# Nanobody variants against a VapC family toxin from Actinomyces

The nanobody covers a largely helical surface of its target, a VapC family toxin of a type II toxin-antitoxin system from Actinomyces. Leucines form a hydrophobic patch there, bordered by polar and charged residues.

Target sequence: MDIILDTNVVAWLLGTGGRRINAPALHTLSDPRNRLWVSSASAYELINKVRLGKWPQAELIALEWNDKLVELDARPLSLEAQDMIAAASLIWEHRDPFDRMISAQAMRRGWALASADHVFKDLHGIALIEC

Starting nanobody: EVQLVESGGGVVQPGRSLRLSCAASGFTVSSRLMHWVRQAPGKGLEWIGNIFPSGETAYNPSLKSLVTISRDDSTNTLYLQMNSLRAEDTAIYYCARRMSDGYGRPSLSSYWGKGTLVTVSS

This is the structural model for those sequences.
Amino acid sequence: MDIILDTNVVAWLLGTGGRRINAPALHTLSDPRNRLWVSSASAYELINKVRLGKWPQAELIALEWNDKLVELDARPLSLEAQDMIAAASLIWEHRDPFDRMISAQAMRRGWALASADHVFKDLHGIALIEC
Amino acid sequence: EVQLVESGGGVVQPGRSLRLSCAASGFTVSSRLMHWVRQAPGKGLEWIGNIFPSGETAYNPSLKSLVTISRDDSTNTLYLQMNSLRAEDTAIYYCARRMSDGYGRPSLSSYWGKGTLVTVSS
Repeated sequence: MDIILDTNVVAWLLGTGGRRINAPALHTLSDPRNRLWVSSASAYELINKVRLGKWPQAELIALEWNDKLVELDARPLSLEAQDMIAAASLIWEHRDPFDRMISAQAMRRGWALASADHVFKDLHGIALIEC
Repeated sequence: EVQLVESGGGVVQPGRSLRLSCAASGFTVSSRLMHWVRQAPGKGLEWIGNIFPSGETAYNPSLKSLVTISRDDSTNTLYLQMNSLRAEDTAIYYCARRMSDGYGRPSLSSYWGKGTLVTVSS
């Protein structure tokens, strides 16, 4: 299956943030039959937070973004207009634009989203891998 | 230049243990998702397990009680510990830094080592 990693999961798999991923999720993310994807939305979110001083621990990831995706054997996922339209149109009280964008990308493709945030449990139609 | 060189293979008796090494150059092994895979004679590639940059590991369920992946940052080396070896563990063992291009075939690409042969035989 295809799996979009949320921004925090990217950082955790790279050793940033100090959080461990639970064993069932880690096994799913490690299975070579699955493909890992990282949204352009996550690039903007992470690099912008580092620039604003809000996430200094992620500075190396921000400096070496493309290399860090390669280090996870993860594929970049571009945002299309249709993704952005779907993200804006989600019937969901959660306001975070980055979470809406990655959720829309996953839902439009029939892909899973890997995240630890419980807010995604309230989103109808999302296939969630709970980290 | 990126290189991966496996070593530690050889002939070993059933029931014994063996540790394989994968010496990396041109990149830092602890900064990258790393895999071990093997290919028995006449068989396809079998994924053994991986280690993420975080240090977290996951294994092929059929092997999880028999193998351990670790690394040493000071020597830039990835390890595969194998225990209770059996005749069916006879294979060429490879370390790899990318599965997406090499799954199903060992290659000469910089993503895979050349392999080390382990023969489990009486």

All structures and binding effects here are computed, and none has been measured. Numbering is sequential along each chain and follows no antibody scheme. Each candidate makes swaps in the baseline, the best nanobody so far.

## Candidate 1

With p.Ser31Pro in CDR1 and p.Asn50Tyr and p.Thr57Ser in CDR2, computed binding goes down sharply. Baseline Asn50 hydrogen-bonds to target Ser30, whereas the other two positions only graze the target. The candidate cannot be placed reliably. Tyrosine may crowd a snug polar site, but its effect is not isolated.

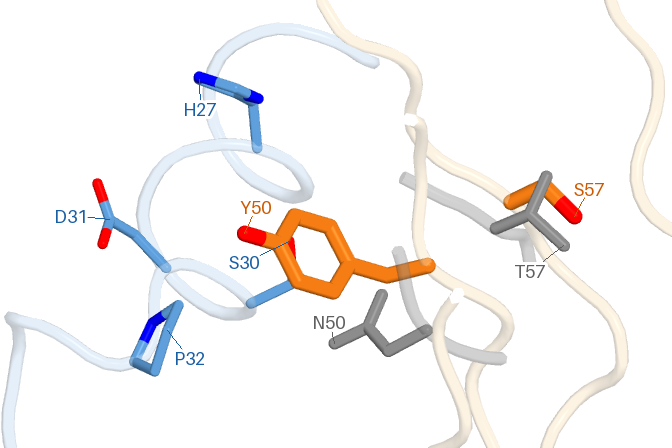
The p.Asn50Tyr and p.Thr57Ser swaps near target His27 and Ser30, with old side chains gray, new ones orange and target residues blue. In every panel, a dashed line is a polar contact in that particular model; the description keeps to bonds found in a majority of the models.

## Candidate 2

Combining p.Glu56Gln in CDR2 with p.Gly104Glu in CDR3 is predicted to be beneficial, and both enter the baseline. Like the glutamate, binder Gln56 rests against target Arg20 and Leu26 and hydrogen-bonds to the Ile21 backbone. Binder position 104 has no persistent contact before or after, so the contacts leave the gain unexplained.

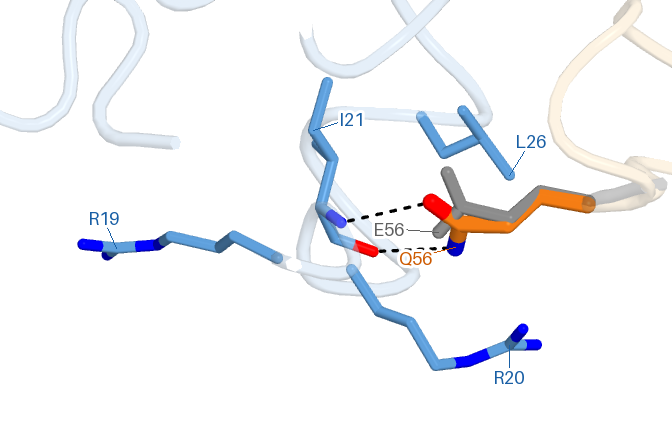
The p.Glu56Gln swap beside target Arg20, Ile21 and Leu26.

## Candidate 3

The modelled interface deteriorates with p.Ser54Gly and p.Gln56Phe in CDR2. Binder Gly54 keeps the backbone hydrogen bond with target Leu13 but loses serine's packing there. Binder Phe56 adds packing against target Leu13 and Ile21 but gives up the bond to the Ile21 backbone. Either loss could outweigh the added hydrophobic contact.

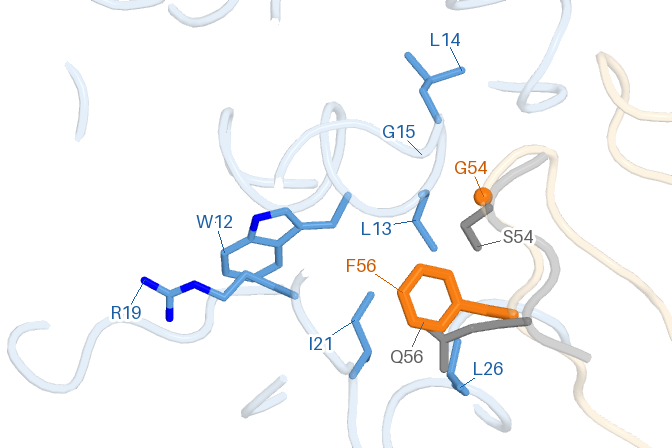
The p.Gln56Phe and p.Ser54Gly swaps near target Leu13, Ile21 and Leu26.

## Candidate 4

On its own, p.Ser54Trp is predicted to be strongly deleterious. Binder Ser54 lies against target Leu13, bonded backbone to backbone, and no dependable binding mode emerges with tryptophan. This close approach probably leaves too little room for an indole ring.

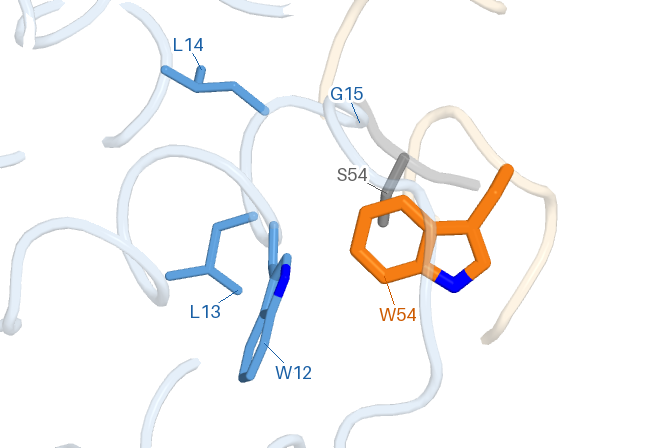
The p.Ser54Trp swap beside target Trp12 to Gly15.

## Candidate 5

The reversal p.Gln56Glu is predicted to be neutral, and the baseline keeps glutamine. Both side chains contact target Arg20, Ile21 and Leu26 alike, so charge seems unimportant here. By inference, the gain in candidate 2 owes more to binder Glu104.

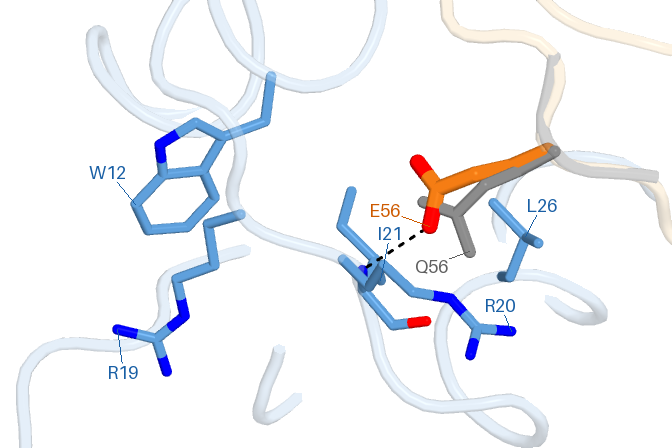
The p.Gln56Glu swap near target Arg20, Ile21 and Leu26.

## Candidate 6

A candidate carrying p.Phe52Ser, p.Ser54Tyr and p.Tyr59Asn in CDR2 is predicted to bind far more weakly. Baseline Phe52 covers target Leu13, Leu26 and Ser30, and the binder Tyr59 backbone bonds to target His27. The candidate's placement is uncertain. Removing a ring from the leucine patch and adding one at position 54 are both plausible causes.

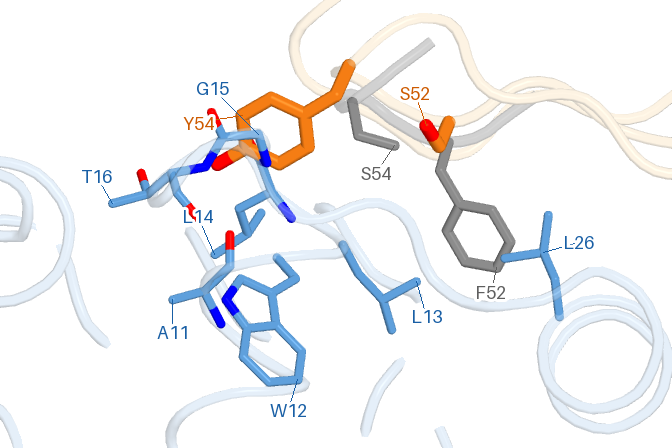
The p.Ser54Tyr and p.Phe52Ser swaps, overlaid on the earlier design's pose, near target Leu13 and Leu26.

## Candidate 7

Computed binding holds roughly level with p.Gln56Glu and p.Tyr103Met, and neither is kept. Binder position 56 retains its contacts. In CDR3, methionine loses tyrosine's glancing contact with target Pro32, which appears to contribute little.

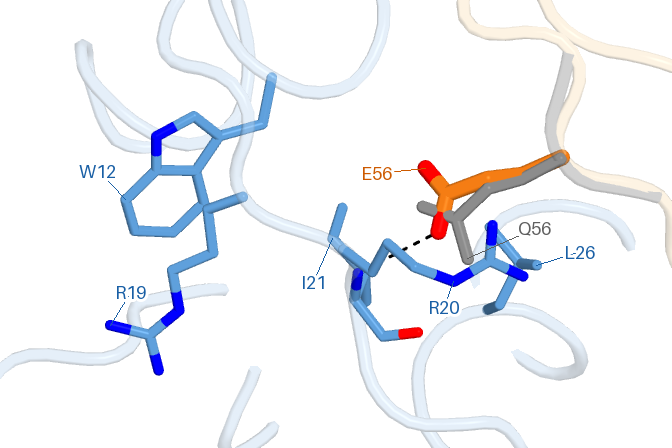
The p.Gln56Glu swap with target Trp12, Arg20, Ile21 and Leu26.

## Candidate 8

With p.Ser54Asp, p.Ala58Val and p.Tyr59Leu, the modelled interface deteriorates greatly. Binder Val58 reaches beyond target Leu26 to His27 and Ser30, but hydrogen bonds to target Leu13, Ile21 and His27 disappear, and binder Pro53 leaves target Leu72. Such spreading losses suggest that CDR2 is displaced.

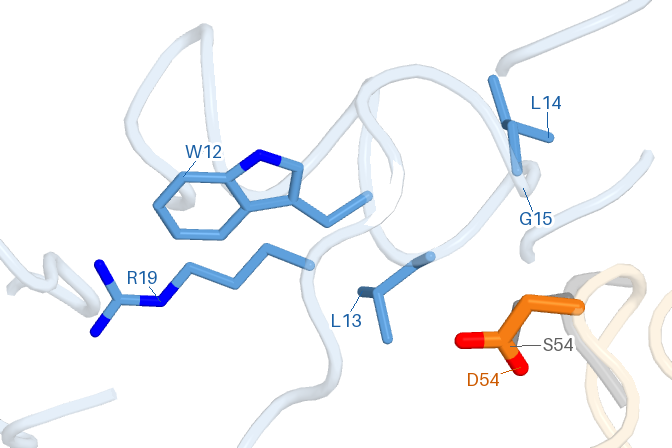
The p.Ser54Asp swap near target Trp12, Leu13 and Arg19.

## Candidate 9

Computed binding goes up with p.Arg32Tyr in CDR1, which joins the baseline. Tyrosine gives up arginine's hydrogen bond to the target Val70 backbone but lies against both Val70 and Glu71. A broad, rigid ring may suit this helical surface better than a flexible charged chain.

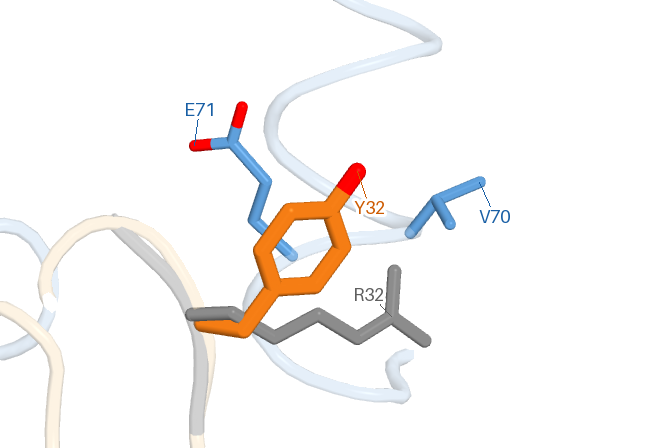
The p.Arg32Tyr swap beside target Val70 and Glu71.

## Candidate 10

The CDR3 swap p.Arg98Asn is predicted to be neutral and is not retained. Asparagine sits more closely against target Asp73, and binder Met99 and Ser100 gain hydrogen bonds to that residue. Why these additions bring no clear benefit is not evident.

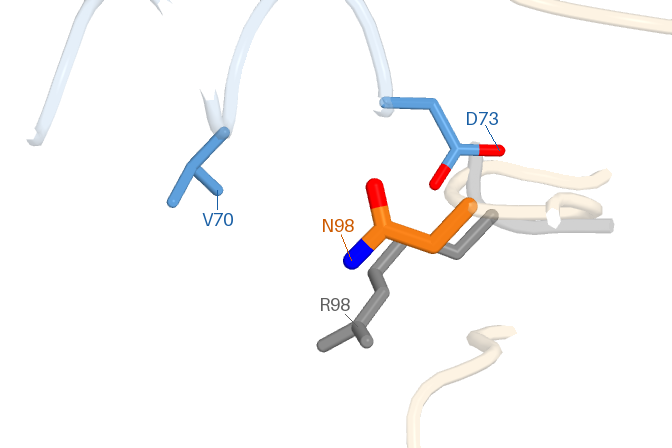
The p.Arg98Asn swap near target Val70 and Asp73.

## Candidate 11

Together, p.Ser31Gly, p.Leu33Val and p.Ser54His send computed binding steeply down. Binder position 31 remains peripheral. Binder Val33 still meets target Leu72 but loses the backbone bond with Glu71, while binder His54 loses the one with target Leu13. Neighboring packing also thins, suggesting that both CDR1 and CDR2 sit less closely.

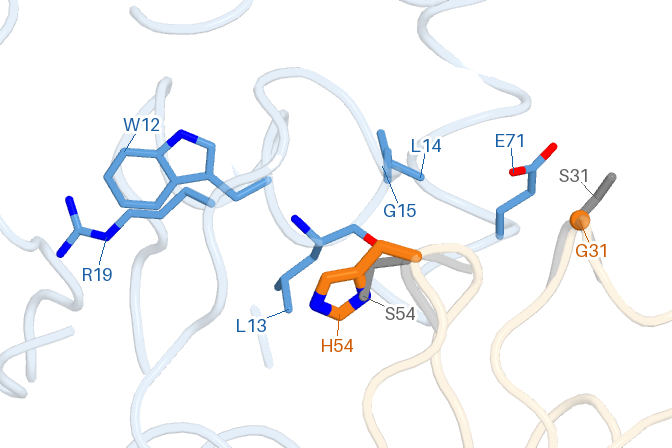
The p.Ser54His and p.Ser31Gly swaps with target Trp12, Leu13 and Glu71.

## Candidate 12

Pairing p.Leu33Tyr with p.Ser54Gly is predicted to be highly deleterious. Binder Tyr33 reaches target Leu13 as well as Leu72 but loses the backbone bond with Glu71. Binder Gly54 makes no lasting contact, and Phe52 leaves target Leu29 and Ser30. The larger ring may wedge the surfaces apart, although glycine could also contribute.

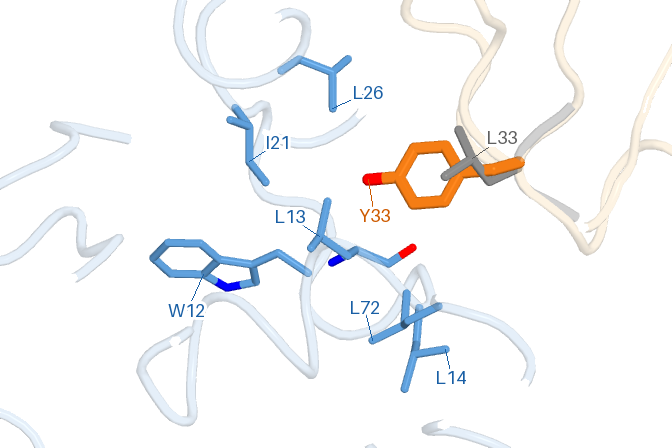
The p.Leu33Tyr swap near target Leu13 and Leu72, with the old binder overlaid on the new pose.

## Candidate 13

After p.Pro53Ser, p.Ser54Val and p.Tyr59Phe, the nanobody is predicted to bind much more weakly. Binder Phe59 preserves the backbone bond to target His27. However, binder Ser53 loses proline's packing against target Leu14 and Leu72, and binder Val54 meets target Gly15 instead of bonding to Leu13, making these two swaps the likelier causes.

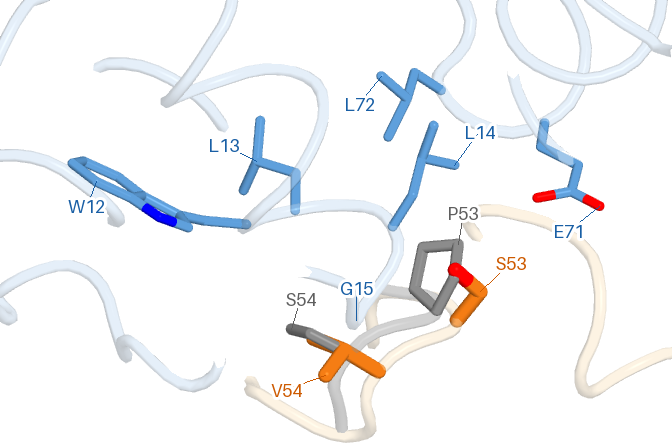
The p.Ser54Val and p.Pro53Ser swaps near target Leu13, Leu14 and Leu72.

## Candidate 14

The modelled interface improves with p.Ser54Asn, p.Arg98Asn and p.Ser100Arg, and all three are carried forward. Binder Asn54 keeps serine's contacts with target Leu13 and adds packing and a hydrogen bond at Trp12. Binder Asn98 bonds to the target Val70 backbone.

Where serine only brushes the surface, binder Arg100 forms a salt bridge with target Asp73, lies against Leu36 and bonds to the backbones of Leu29, Asp31 and Asn34. Its guanidinium group plausibly suits this cluster of oxygen acceptors. Binder Asp101 also gains a salt bridge with target Arg75. No swap can take sole credit, although p.Arg98Asn alone is predicted to be neutral.

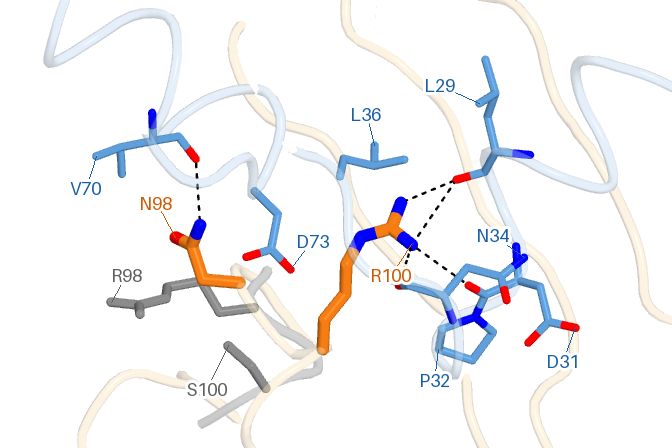
The p.Ser100Arg and p.Arg98Asn swaps with target Leu29, Asp31, Asn34, Val70 and Asp73.

## Candidate 15

Introducing p.Ala58Leu, p.Tyr59Thr and p.Asn98His drives computed binding far down. In the baseline, these positions contact target Leu26, His27, and Val70 and Asp73, respectively. The candidate yields no trustworthy complex, so contacts cannot identify the cause.

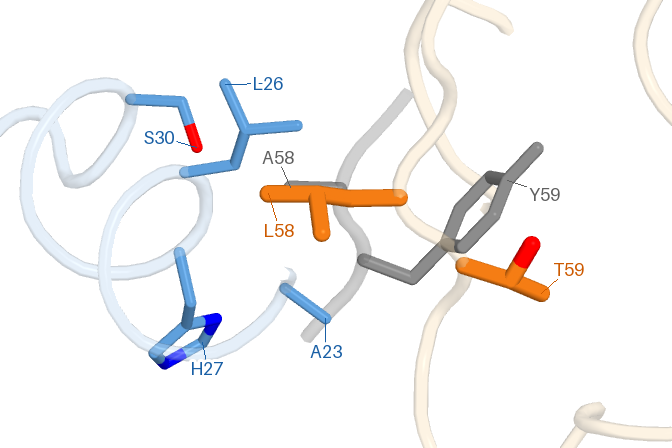
The p.Ala58Leu and p.Tyr59Thr swaps near target Leu26, His27 and Ser30.

## Candidate 16

With p.Pro53Val alone, the modelled interface deteriorates severely. Valine keeps contact with target Leu14 but loses Leu72, and binder Gln56 no longer packs against target Ile21. Since valine is also hydrophobic, proline's shape and backbone restraint probably matter.

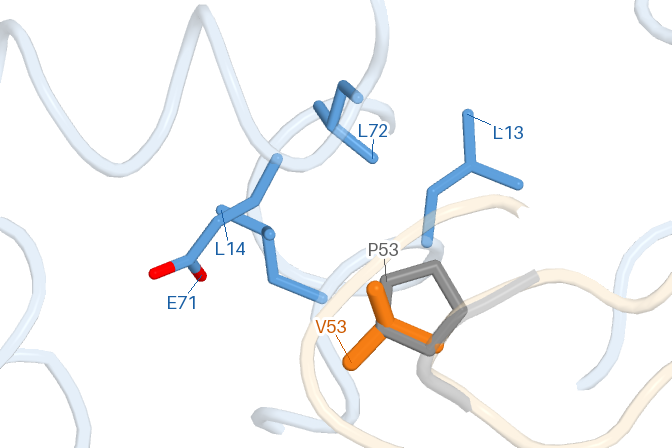
The p.Pro53Val swap beside target Leu14 and Leu72.

## What the target wants from a binder

Candidate 14 is the best design overall and is predicted to bind far more tightly than the start, with a confidently modelled interface. It carries p.Arg32Tyr, p.Ser54Asn, p.Glu56Gln, p.Arg98Asn, p.Ser100Arg and p.Gly104Glu.

Final nanobody: EVQLVESGGGVVQPGRSLRLSCAASGFTVSSYLMHWVRQAPGKGLEWIGNIFPNGQTAYNPSLKSLVTISRDDSTNTLYLQMNSLRAEDTAIYYCARNMRDGYERPSLSSYWGKGTLVTVSS

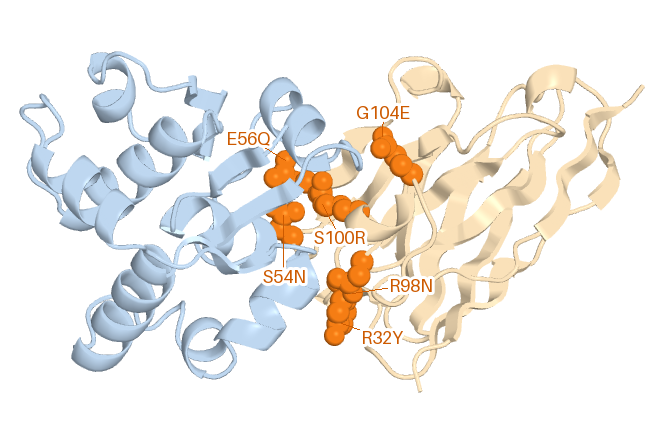
The final complex, with the target pale blue, the binder pale orange and side chains that differ from the start as orange spheres.

The predictions favor hydrophobic cover of the target's leucine patch by binder Leu33, Phe52 and Pro53, with Tyr32 against target Val70 and Glu71. Around this core, they favor polar binder residues that reach the target backbone: serine or asparagine at 54, and glutamine or glutamate at 56. The best design also keeps Asn50 on target Ser30 and places Arg100 and Asp101 opposite target Asp73 and Arg75.

The predictions disfavor bulky rings at binder position 54 and valine in place of Pro53. Glycine, aspartate and valine at 54 also appear only in losing candidates, though never alone. Above all, the predictions argue against adding hydrophobic contact at the cost of hydrogen bonds to the backbone of target Leu13, Ile21 or Glu71.